Scientist: The target is uL22, a protein of the large ribosomal subunit, from an unclassified Spirochaetota bacterium. The site is a mostly helical surface with adjoining loop and strand residues, and the binder is a nanobody.

The target sequence is: MVARAEAKYVRISGRKVNKYGRAVKHLPYKEAKAALNLVTAHGARTLYKVMQSAVSNLMAKSKNIDEDTIKVDSVRVNEGPTLKRWRPRARGRADRIRKRTCHIEVIVSGEEIKK

The starting nanobody is: QVQLVESGGGLVQAGGSLRLSCAASGSISSMDRMGWYRQAPGKQREVVATSIRYLGSYYADSVKGRFTISRDNDKNTVDLQMNNLKPEDTADYYCRAVRNLPGDGKLDYWGQGTQVTVSS

Structure prediction before any mutation:
């Protein structure tokens, strides 16, 4: 049983999220959940939410998923558009501020509880 | 190829403490996770604690609050501090290291184990 979730246009660098994605790849869900939940960085919190959405989608496919068998199969992170911002400065100047975005996909798998 | 060697096992009274150490033959900084697992006689191997690169640690419910996993990059070791030991903690303890490869591959290394016996 396999499910996915995706978040697009997340306002964080794809490189930062990809570090966390690589760290949780192939982990049992329980381990990934605990590890991500202890990290307060925006990228880890966002990945945690996408992972939880993927698990929720998995459980929607079957009422009897064994949570102990759920694992993270894949985390894919693609760069999104860079957002431009202007911040006023003294003497009529404005600085250009660049905000990176990314798209995050998580795929999870799990097994149904056998009778 | 990475070799993992556990040490620090032994006999201890209930309520006591023990520190297990896992020495790696190479740098541990590239490992995506390192952890401790245990296997009691007649039971399946179970996870005790894992240290996950860039992230926090996982602890099994039965050891949470009593055990602490830590790593030392200078010594290339991963330690398990075990406090308030109980007879049910009696098992062979194994060190594991995993490095994820591009795609679906991984390198998965296990130590040969160290025995912990907790007497009541």
């Amino acid at each position: 049983m396999v499910a996915r979730a995706e978040a697009k246009y997340v306002r964080i660098s794809g490189r930062k999220v990809n570090k966390y994605g690589r760290a949780v790849k192939h982990l049992p869900y329980k381990e990934a959940k605990a590890a991500l939940n202890l990290v307060t960085a925006h990228g880890a919190r966002t990945l945690y939410k996408v992972m939880q959405s993927a698990v929720s989608n998995l459980m929607a496919k079957s009422k009897n998923i064994d949570e102990d068998t759920i694992k993270v199969d894949s985390v894919r992170v693609n760069e999104g558009p860079t957002l431009k911002r202007w911040r006023p400065r003294a003497r009529g100047r404005a600085d250009r501020i660049r905000k990176r975005t990314c798209h995050i996909e998580v795929i999870v798998s799990g097994e149904e509880i056998k009778k | 190829q990475v070799q993992l060697v556990e040490s620090g096992g032994g006999l201890v009274q209930a309520g006591g403490s023990l520190r297990l150490s896992c020495a790696a033959s190479g740098s541990i900084s590239s490992m995506d996770r390192m952890g401790w697992y245990r296997q009691a006689p007649g039971k399946q191997r179970e996870v005790v604690a894992t240290s996950i690169r860039y992230l926090g640690s996982y602890y099994a419910d039965s050891v949470k609050g009593r055990f602490t996993i830590s790593r030392d990059n200078d010594k290339n070791t991963v330690d398990l501090q075990m406090n308030n030991l109980k007879p049910e903690d009696t098992a062979d303890y194994y060190c594991r290291a995993v490095r994820n490869l591009p795609g679906d591959g991984k390198l998965d290394y296990w130590g040969q184990g160290t025995q912990v016996t907790v007497s009541s």

How do they meet?

Colleague: Every structure and outcome we discuss is computed, not measured. Numbering runs sequentially along each chain, without an antibody scheme. The nanobody's CDR2 covers a hydrophobic patch that includes target Tyr20, Ala23, Leu27, Ala35, Leu36 and Val39. CDR1 also reaches Leu27, while CDR3 hydrogen-bonds to target Arg22, Lys25 and His26.

Scientist: What does L101Y in CDR3 do?

Colleague: The predicted effect is positive, and this becomes the working design. Like leucine, Tyr101 bonds to target Lys25 through its backbone, so the gain may be indirect. Binder Asp32 now meets target Arg22, and binder Arg33 bonds to the backbone of target Ala23 and Lys25, although contacts with target Lys30 and His26 are lost.

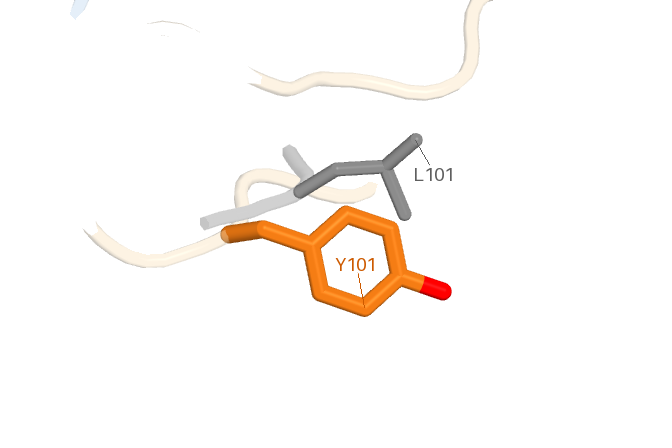
L101Y is shown with the old side chain gray and the new one orange; target residues, blue in close-ups, are too distant to appear here. Here and below, any dashes link polar atoms that lie close in one sampled model; the description keeps to bonds found in a majority of the models.

Scientist: And G103E, in the same loop?

Colleague: It is predicted to bind worse, so Gly103 stays. The backbone hydrogen bond to target Lys25 survives, but glutamate forms no salt bridge with that lysine, and binder Lys106 loses contact with target His26.

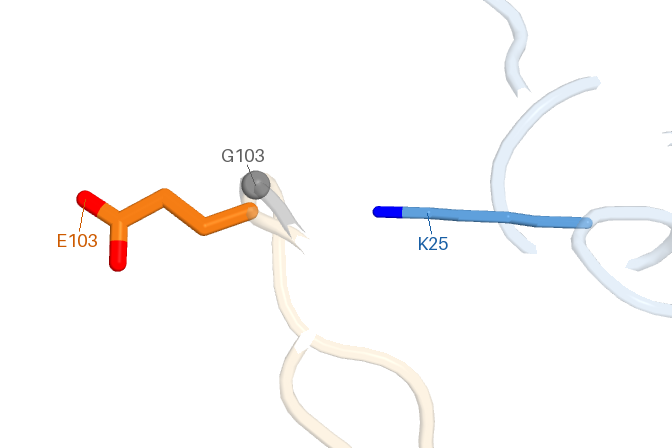
G103E is shown beside target Lys25.

Scientist: How does G56P in CDR2 fare?

Colleague: It gives a better predicted binder and joins the working design. Glycine only grazes target Ala35 and Leu38, whereas proline rests against target Leu38 and Val39. Its ring probably helps by covering hydrophobic surface, and may also stiffen the loop.

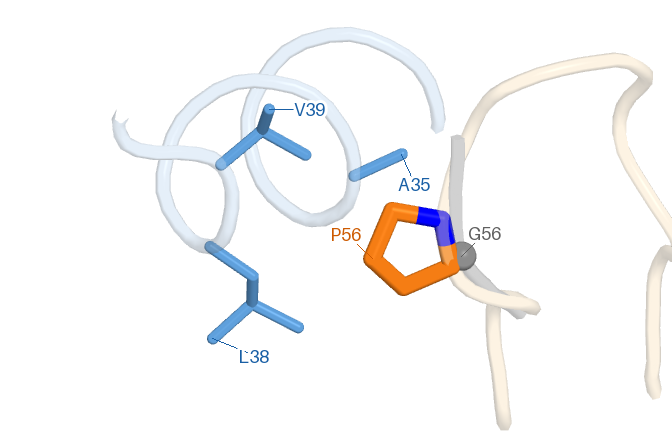
G56P is shown with target Ala35, Leu38 and Val39.

Scientist: What about L55I next door?

Colleague: The predicted effect is negative. Leu55 nestles among target Tyr20, Ala35, Leu36 and Val39, and isoleucine loses Leu36. Branching nearer the backbone seems to fit less well. Binder Pro56 also loses target Val39, and binder Thr50 its hydrogen bond to target Glu31.

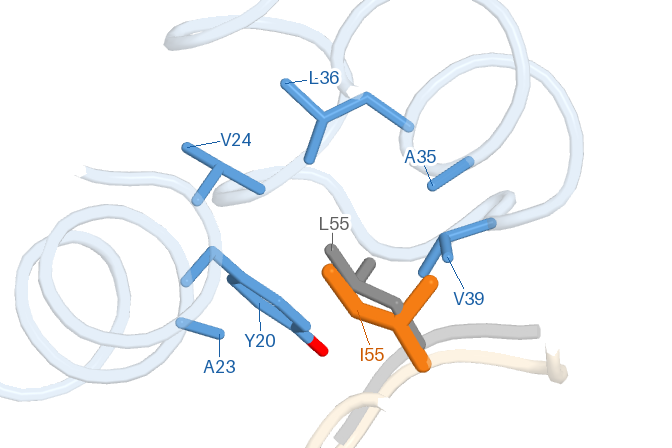
L55I is shown with target residues including Tyr20, Ala35, Leu36 and Val39.

Scientist: And a smaller side chain there, L55A?

Colleague: That design is a poorer predicted binder. Of leucine's partners, alanine keeps only target Ala35, presumably leaving the patch underfilled. Binder Pro56 again parts from target Val39.

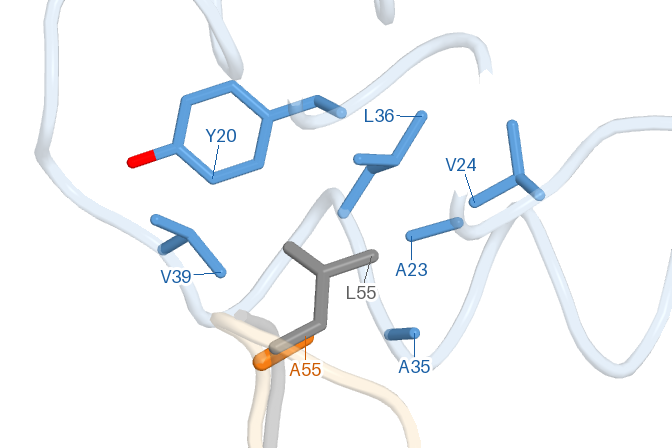
L55A is shown against the target patch around Tyr20, Ala35 and Leu36.

Scientist: What happens with N100R in CDR3?

Colleague: It is predicted to bind far worse. Asn100 lies against target Lys25 and bonds to the backbone of target Arg22 and Lys25. Arginine keeps the Arg22 bond but leaves Lys25 for target His26. Binder Arg33 also loses its bonds to the target backbone, and binder Asp32 its contact with Arg22. A long, positive side chain apparently disrupts a compact polar network on this basic stretch.

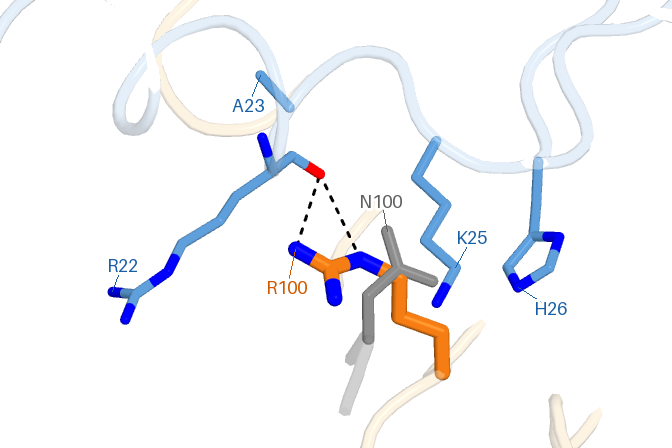
N100R is shown with target Arg22, Ala23, Lys25 and His26.

Scientist: What does G103D give?

Colleague: Predicted binding is about the same, and glycine stays. Aspartate keeps the backbone bond to target Lys25 and adds nothing. Since it is tolerated, negative charge alone is unlikely to explain the glutamate result.

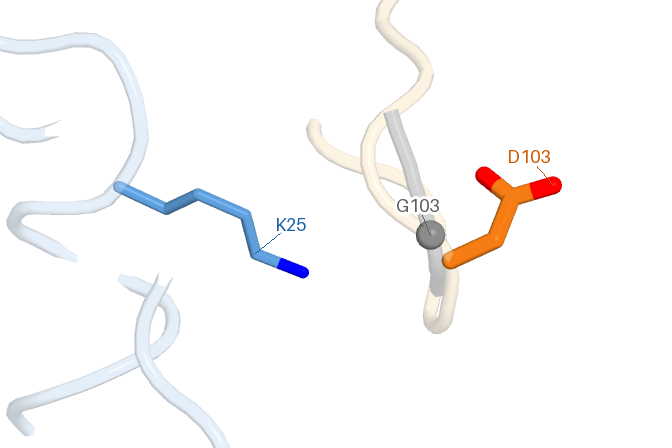
G103D is shown next to target Lys25.

Scientist: How about Y58L in CDR2?

Colleague: The mutation has a negative predicted effect. Leucine keeps tyrosine's contacts with target Glu31 and Ala34 and adds Ala35. However, Glu31 loses its contact with binder Val47 and its hydrogen bond with binder Thr50, so the aromatic ring may help seat this edge of the interface.

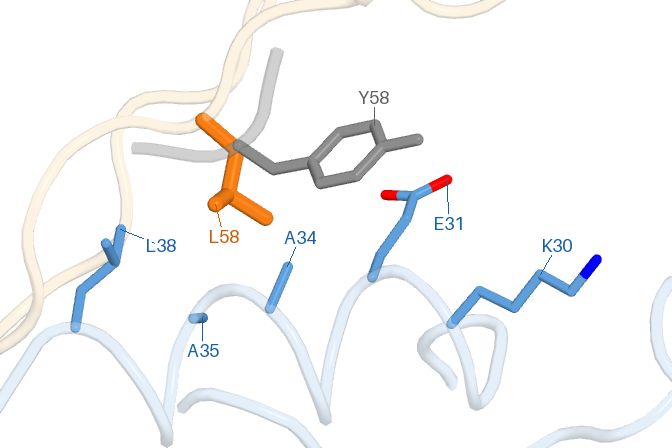
Y58L is shown with target residues including Glu31, Ala34 and Ala35.

Scientist: Back at binder position 55, what does L55F do?

Colleague: It is predicted to bind worse. Phenylalanine retains leucine's partners and also reaches target Ala23 and Val24, but binder Pro56 loses target Val39. Isoleucine and alanine share that loss, which suggests that leucine's shape lets it and the proline settle together.

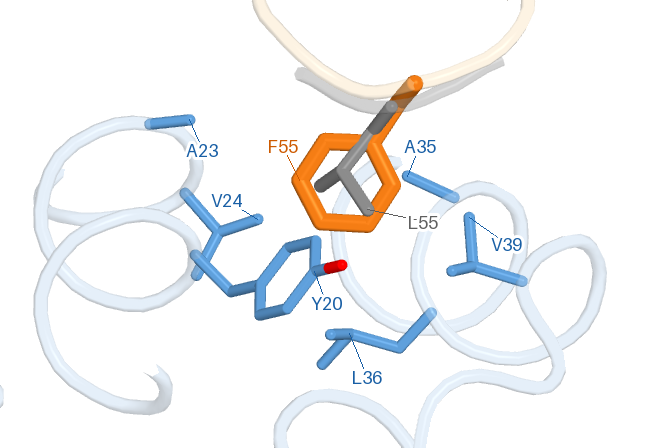
L55F is shown with target Tyr20, Ala23, Val24, Ala35, Leu36 and Val39.

Scientist: And R99S in CDR3?

Colleague: This is a poorer predicted binder. Arg99 sits near target Arg22, positive beside positive, while serine makes no lasting target contact. Removing that repulsion might be expected to help, so the contacts don't explain the result.

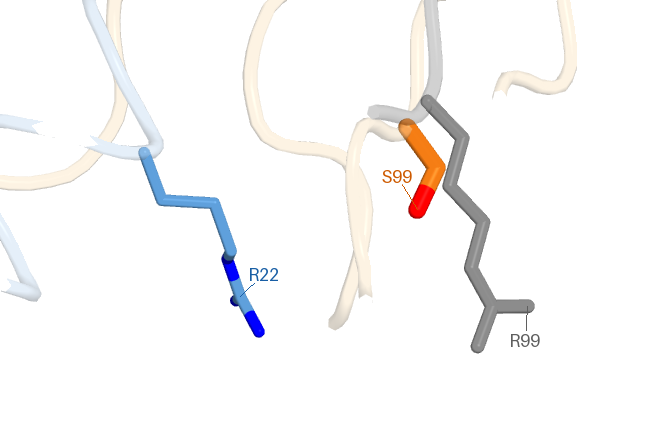
R99S is shown with target Arg22.

Scientist: What comes of P56F?

Colleague: The predicted effect is negative, so proline stays. Phenylalanine still touches target Leu38 and Val39 and adds a backbone-to-backbone hydrogen bond with target Ala35. Yet binder Leu55 loses Val39, and binder Lys106 loses target His26. Extra bulk or a looser backbone may shift the fit.

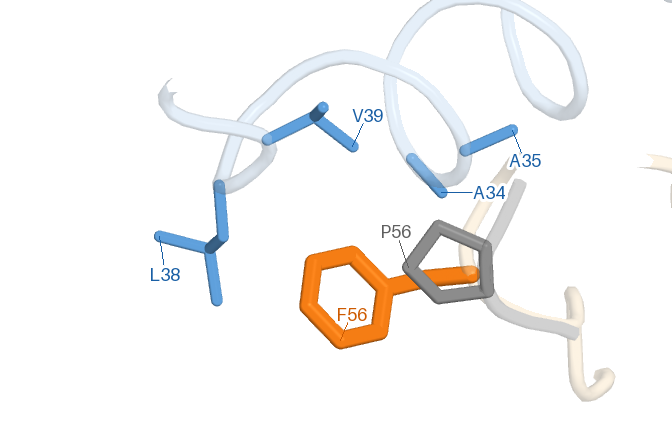
P56F is shown with target Ala34, Ala35, Leu38 and Val39.

Scientist: Turning to CDR1, what about R33M?

Colleague: That design is predicted to bind worse. Arg33 bonds to the backbone of target Ala23 and Lys25 and leans on target Leu27. Methionine cannot donate those hydrogen bonds and only brushes Leu27. Binder Ile52 gains contact with that leucine, but this seemingly does not compensate.

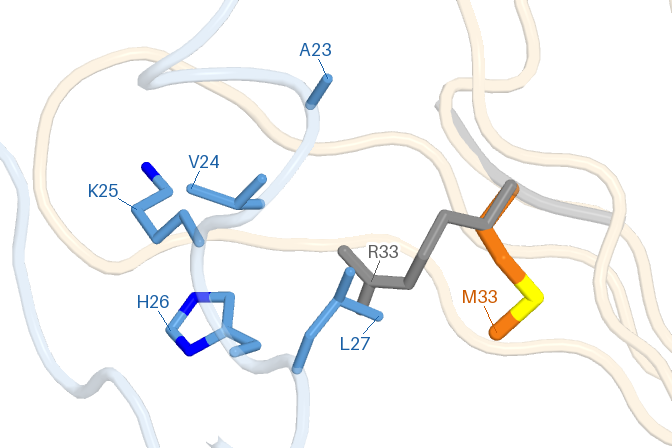
R33M is shown along the target stretch from Ala23 to Leu27.

Scientist: What does T50R in CDR2 change?

Colleague: The predicted effect is neutral, and Thr50 remains. Arginine replaces threonine's hydrogen bond to target Glu31 with a salt bridge and lies against target Leu27 and Glu31. Losses may offset this: binder Val47, Tyr58 and Lys106 part from target Glu31, Ala34 and His26, respectively.

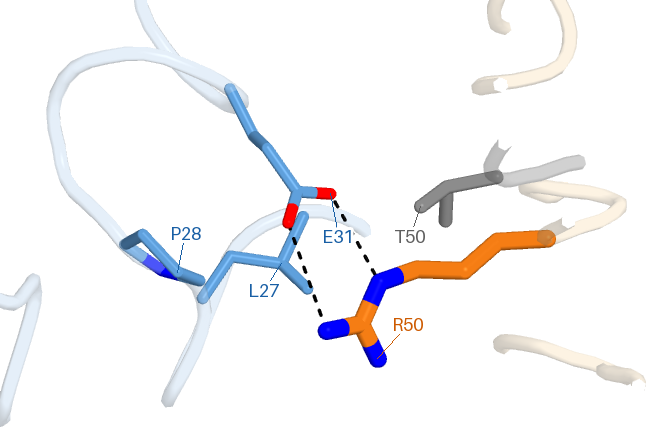
T50R is shown with target Leu27, Pro28 and Glu31.

Scientist: And R33Q?

Colleague: It is predicted to bind better and enters the working design alongside L101Y and G56P. Glutamine keeps the bonds to the backbone of target Ala23 and Lys25 and the contact with target Leu27. Binder Ile52 gains Leu27 and binder Asn100 bonds to target His26, though binder Val47 loses target Glu31. Taken with methionine, this suggests that the position needs hydrogen-bond donors, and that a shorter, neutral side chain supplies them more comfortably.

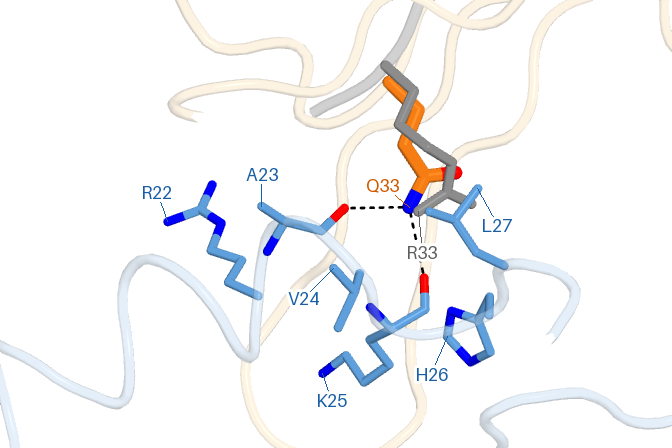
R33Q is shown along the target stretch from Arg22 to Leu27.

Scientist: How does P102L in CDR3 compare?

Colleague: Predicted binding is essentially unchanged, so it isn't kept. Proline only skims target Lys25, whereas leucine bonds to it through the binder backbone. That extra bond brings no evident benefit.

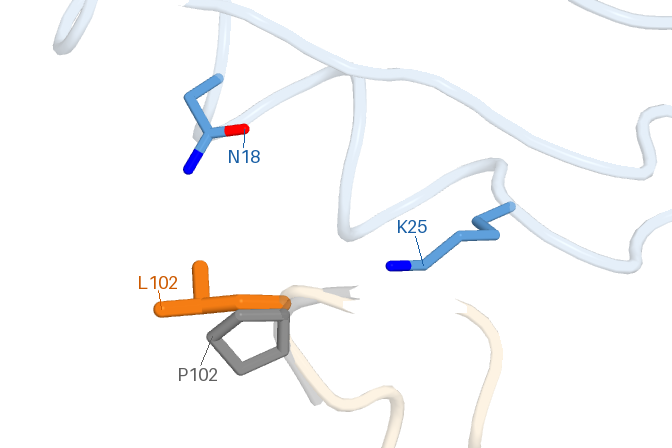
P102L is shown with target Asn18 and Lys25.

Scientist: What about R53Y in CDR2?

Colleague: The result is a far poorer predicted binder. Arg53 lies near the similarly charged target Arg22, while tyrosine makes only glancing contact with target Ala23. Binder Leu55 trades target Val39 for Ala23, binder Tyr54 loses target Tyr20, and the backbone of binder Asn100 loses its bond to Arg22. The cost probably comes from this disturbance across CDR2 and CDR3.

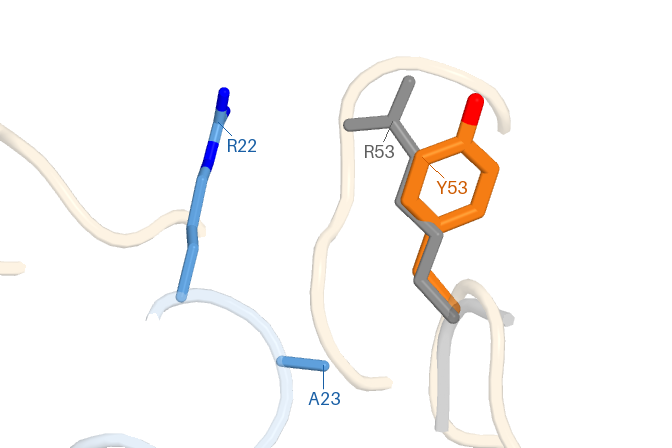
R53Y is shown with target Arg22 and Ala23.

Scientist: What does G103Q do?

Colleague: It is predicted to bind about as well as the working design, which keeps glycine. The backbone bond to target Lys25 persists. Binder Pro102 gains a backbone bond to that lysine and binder Asp104 bonds to target Ser74, without apparent advantage.

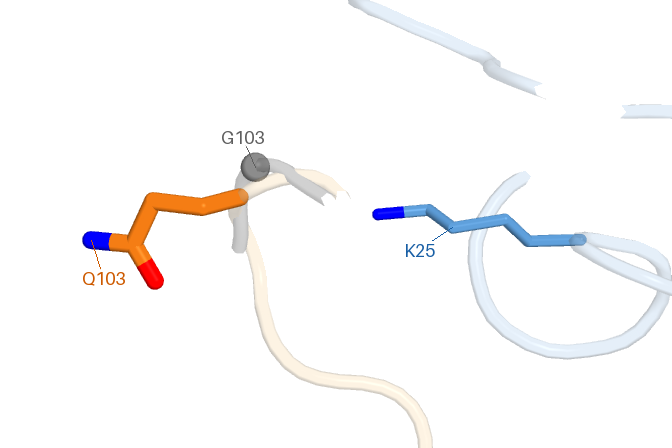
G103Q is shown near target Lys25.

Scientist: And Y54F in CDR2?

Colleague: There is no appreciable predicted effect, so tyrosine stays. Either ring rests on target Lys19 and Tyr20, suggesting that the hydroxyl contributes little.

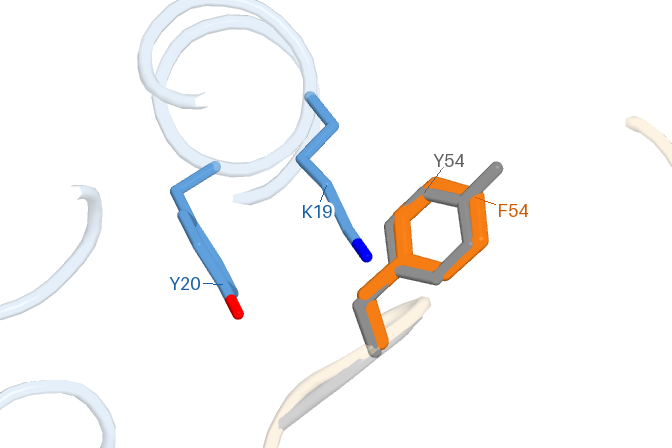
Y54F is shown with target Lys19 and Tyr20.

Scientist: How does Y101Q fare?

Colleague: It is a comparable predicted binder, and Tyr101 is retained. Glutamine makes the same backbone bond to target Lys25, so an aromatic ring seems unnecessary here.

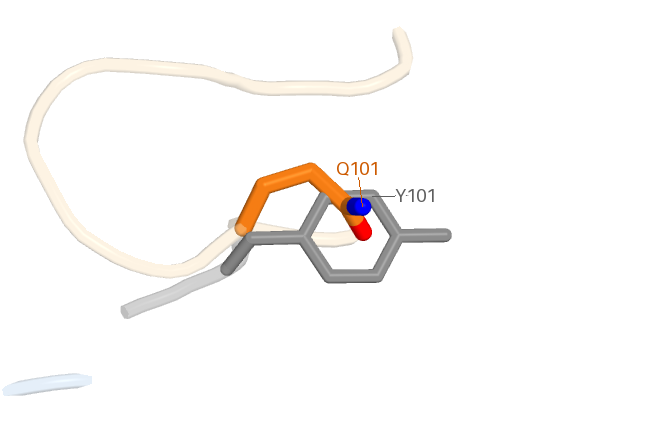
Y101Q is shown with no target residue near enough to draw.

Scientist: Which design is best overall?

Colleague: The one carrying R33Q+G56P+L101Y. It is predicted to bind far better than the starting nanobody, and its interface is modelled with confidence.

Its sequence is: QVQLVESGGGLVQAGGSLRLSCAASGSISSMDQMGWYRQAPGKQREVVATSIRYLPSYYADSVKGRFTISRDNDKNTVDLQMNNLKPEDTADYYCRAVRNYPGDGKLDYWGQGTQVTVSS

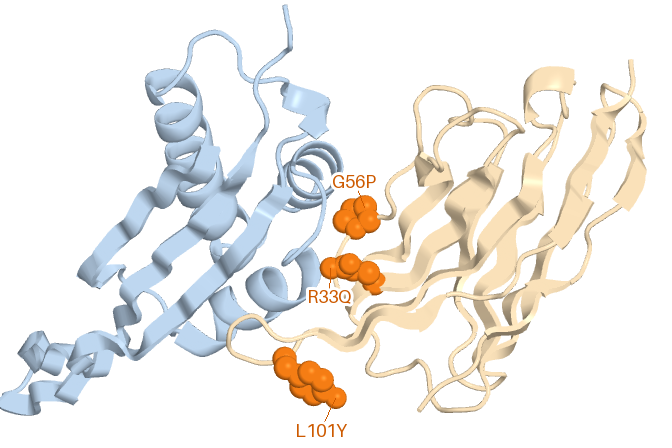
The whole final complex is shown with the target pale blue, the binder pale orange and the side chains that differ from the start as orange spheres.

Scientist: So what does this target want from a binder?

Colleague: On the hydrophobic patch, the predictions favor a precise fit from CDR2: Leu55 among target Tyr20, Ala35, Leu36 and Val39, and Pro56 against target Leu38 and Val39. Tyrosine or phenylalanine serves at binder position 54, and binder Tyr58 is preferred to leucine beside target Glu31.

Along target Arg22 to His26, they favor neutral amides that hydrogen-bond to the target backbone, namely binder Gln33 and Asn100, with binder Asp32 forming a salt bridge to Arg22. Binder positions 101 to 103 engage mainly through their backbone and are more tolerant, though tyrosine is preferred to leucine at 101 and glutamate is disfavored at 103.

In the binder, the predictions argue against shrinking, enlarging or rebranching Leu55, and against phenylalanine at 56, methionine at 33 and especially arginine at 100. They also caution against replacing binder Arg53 or Arg99 merely because each lies near a positive charge on the target.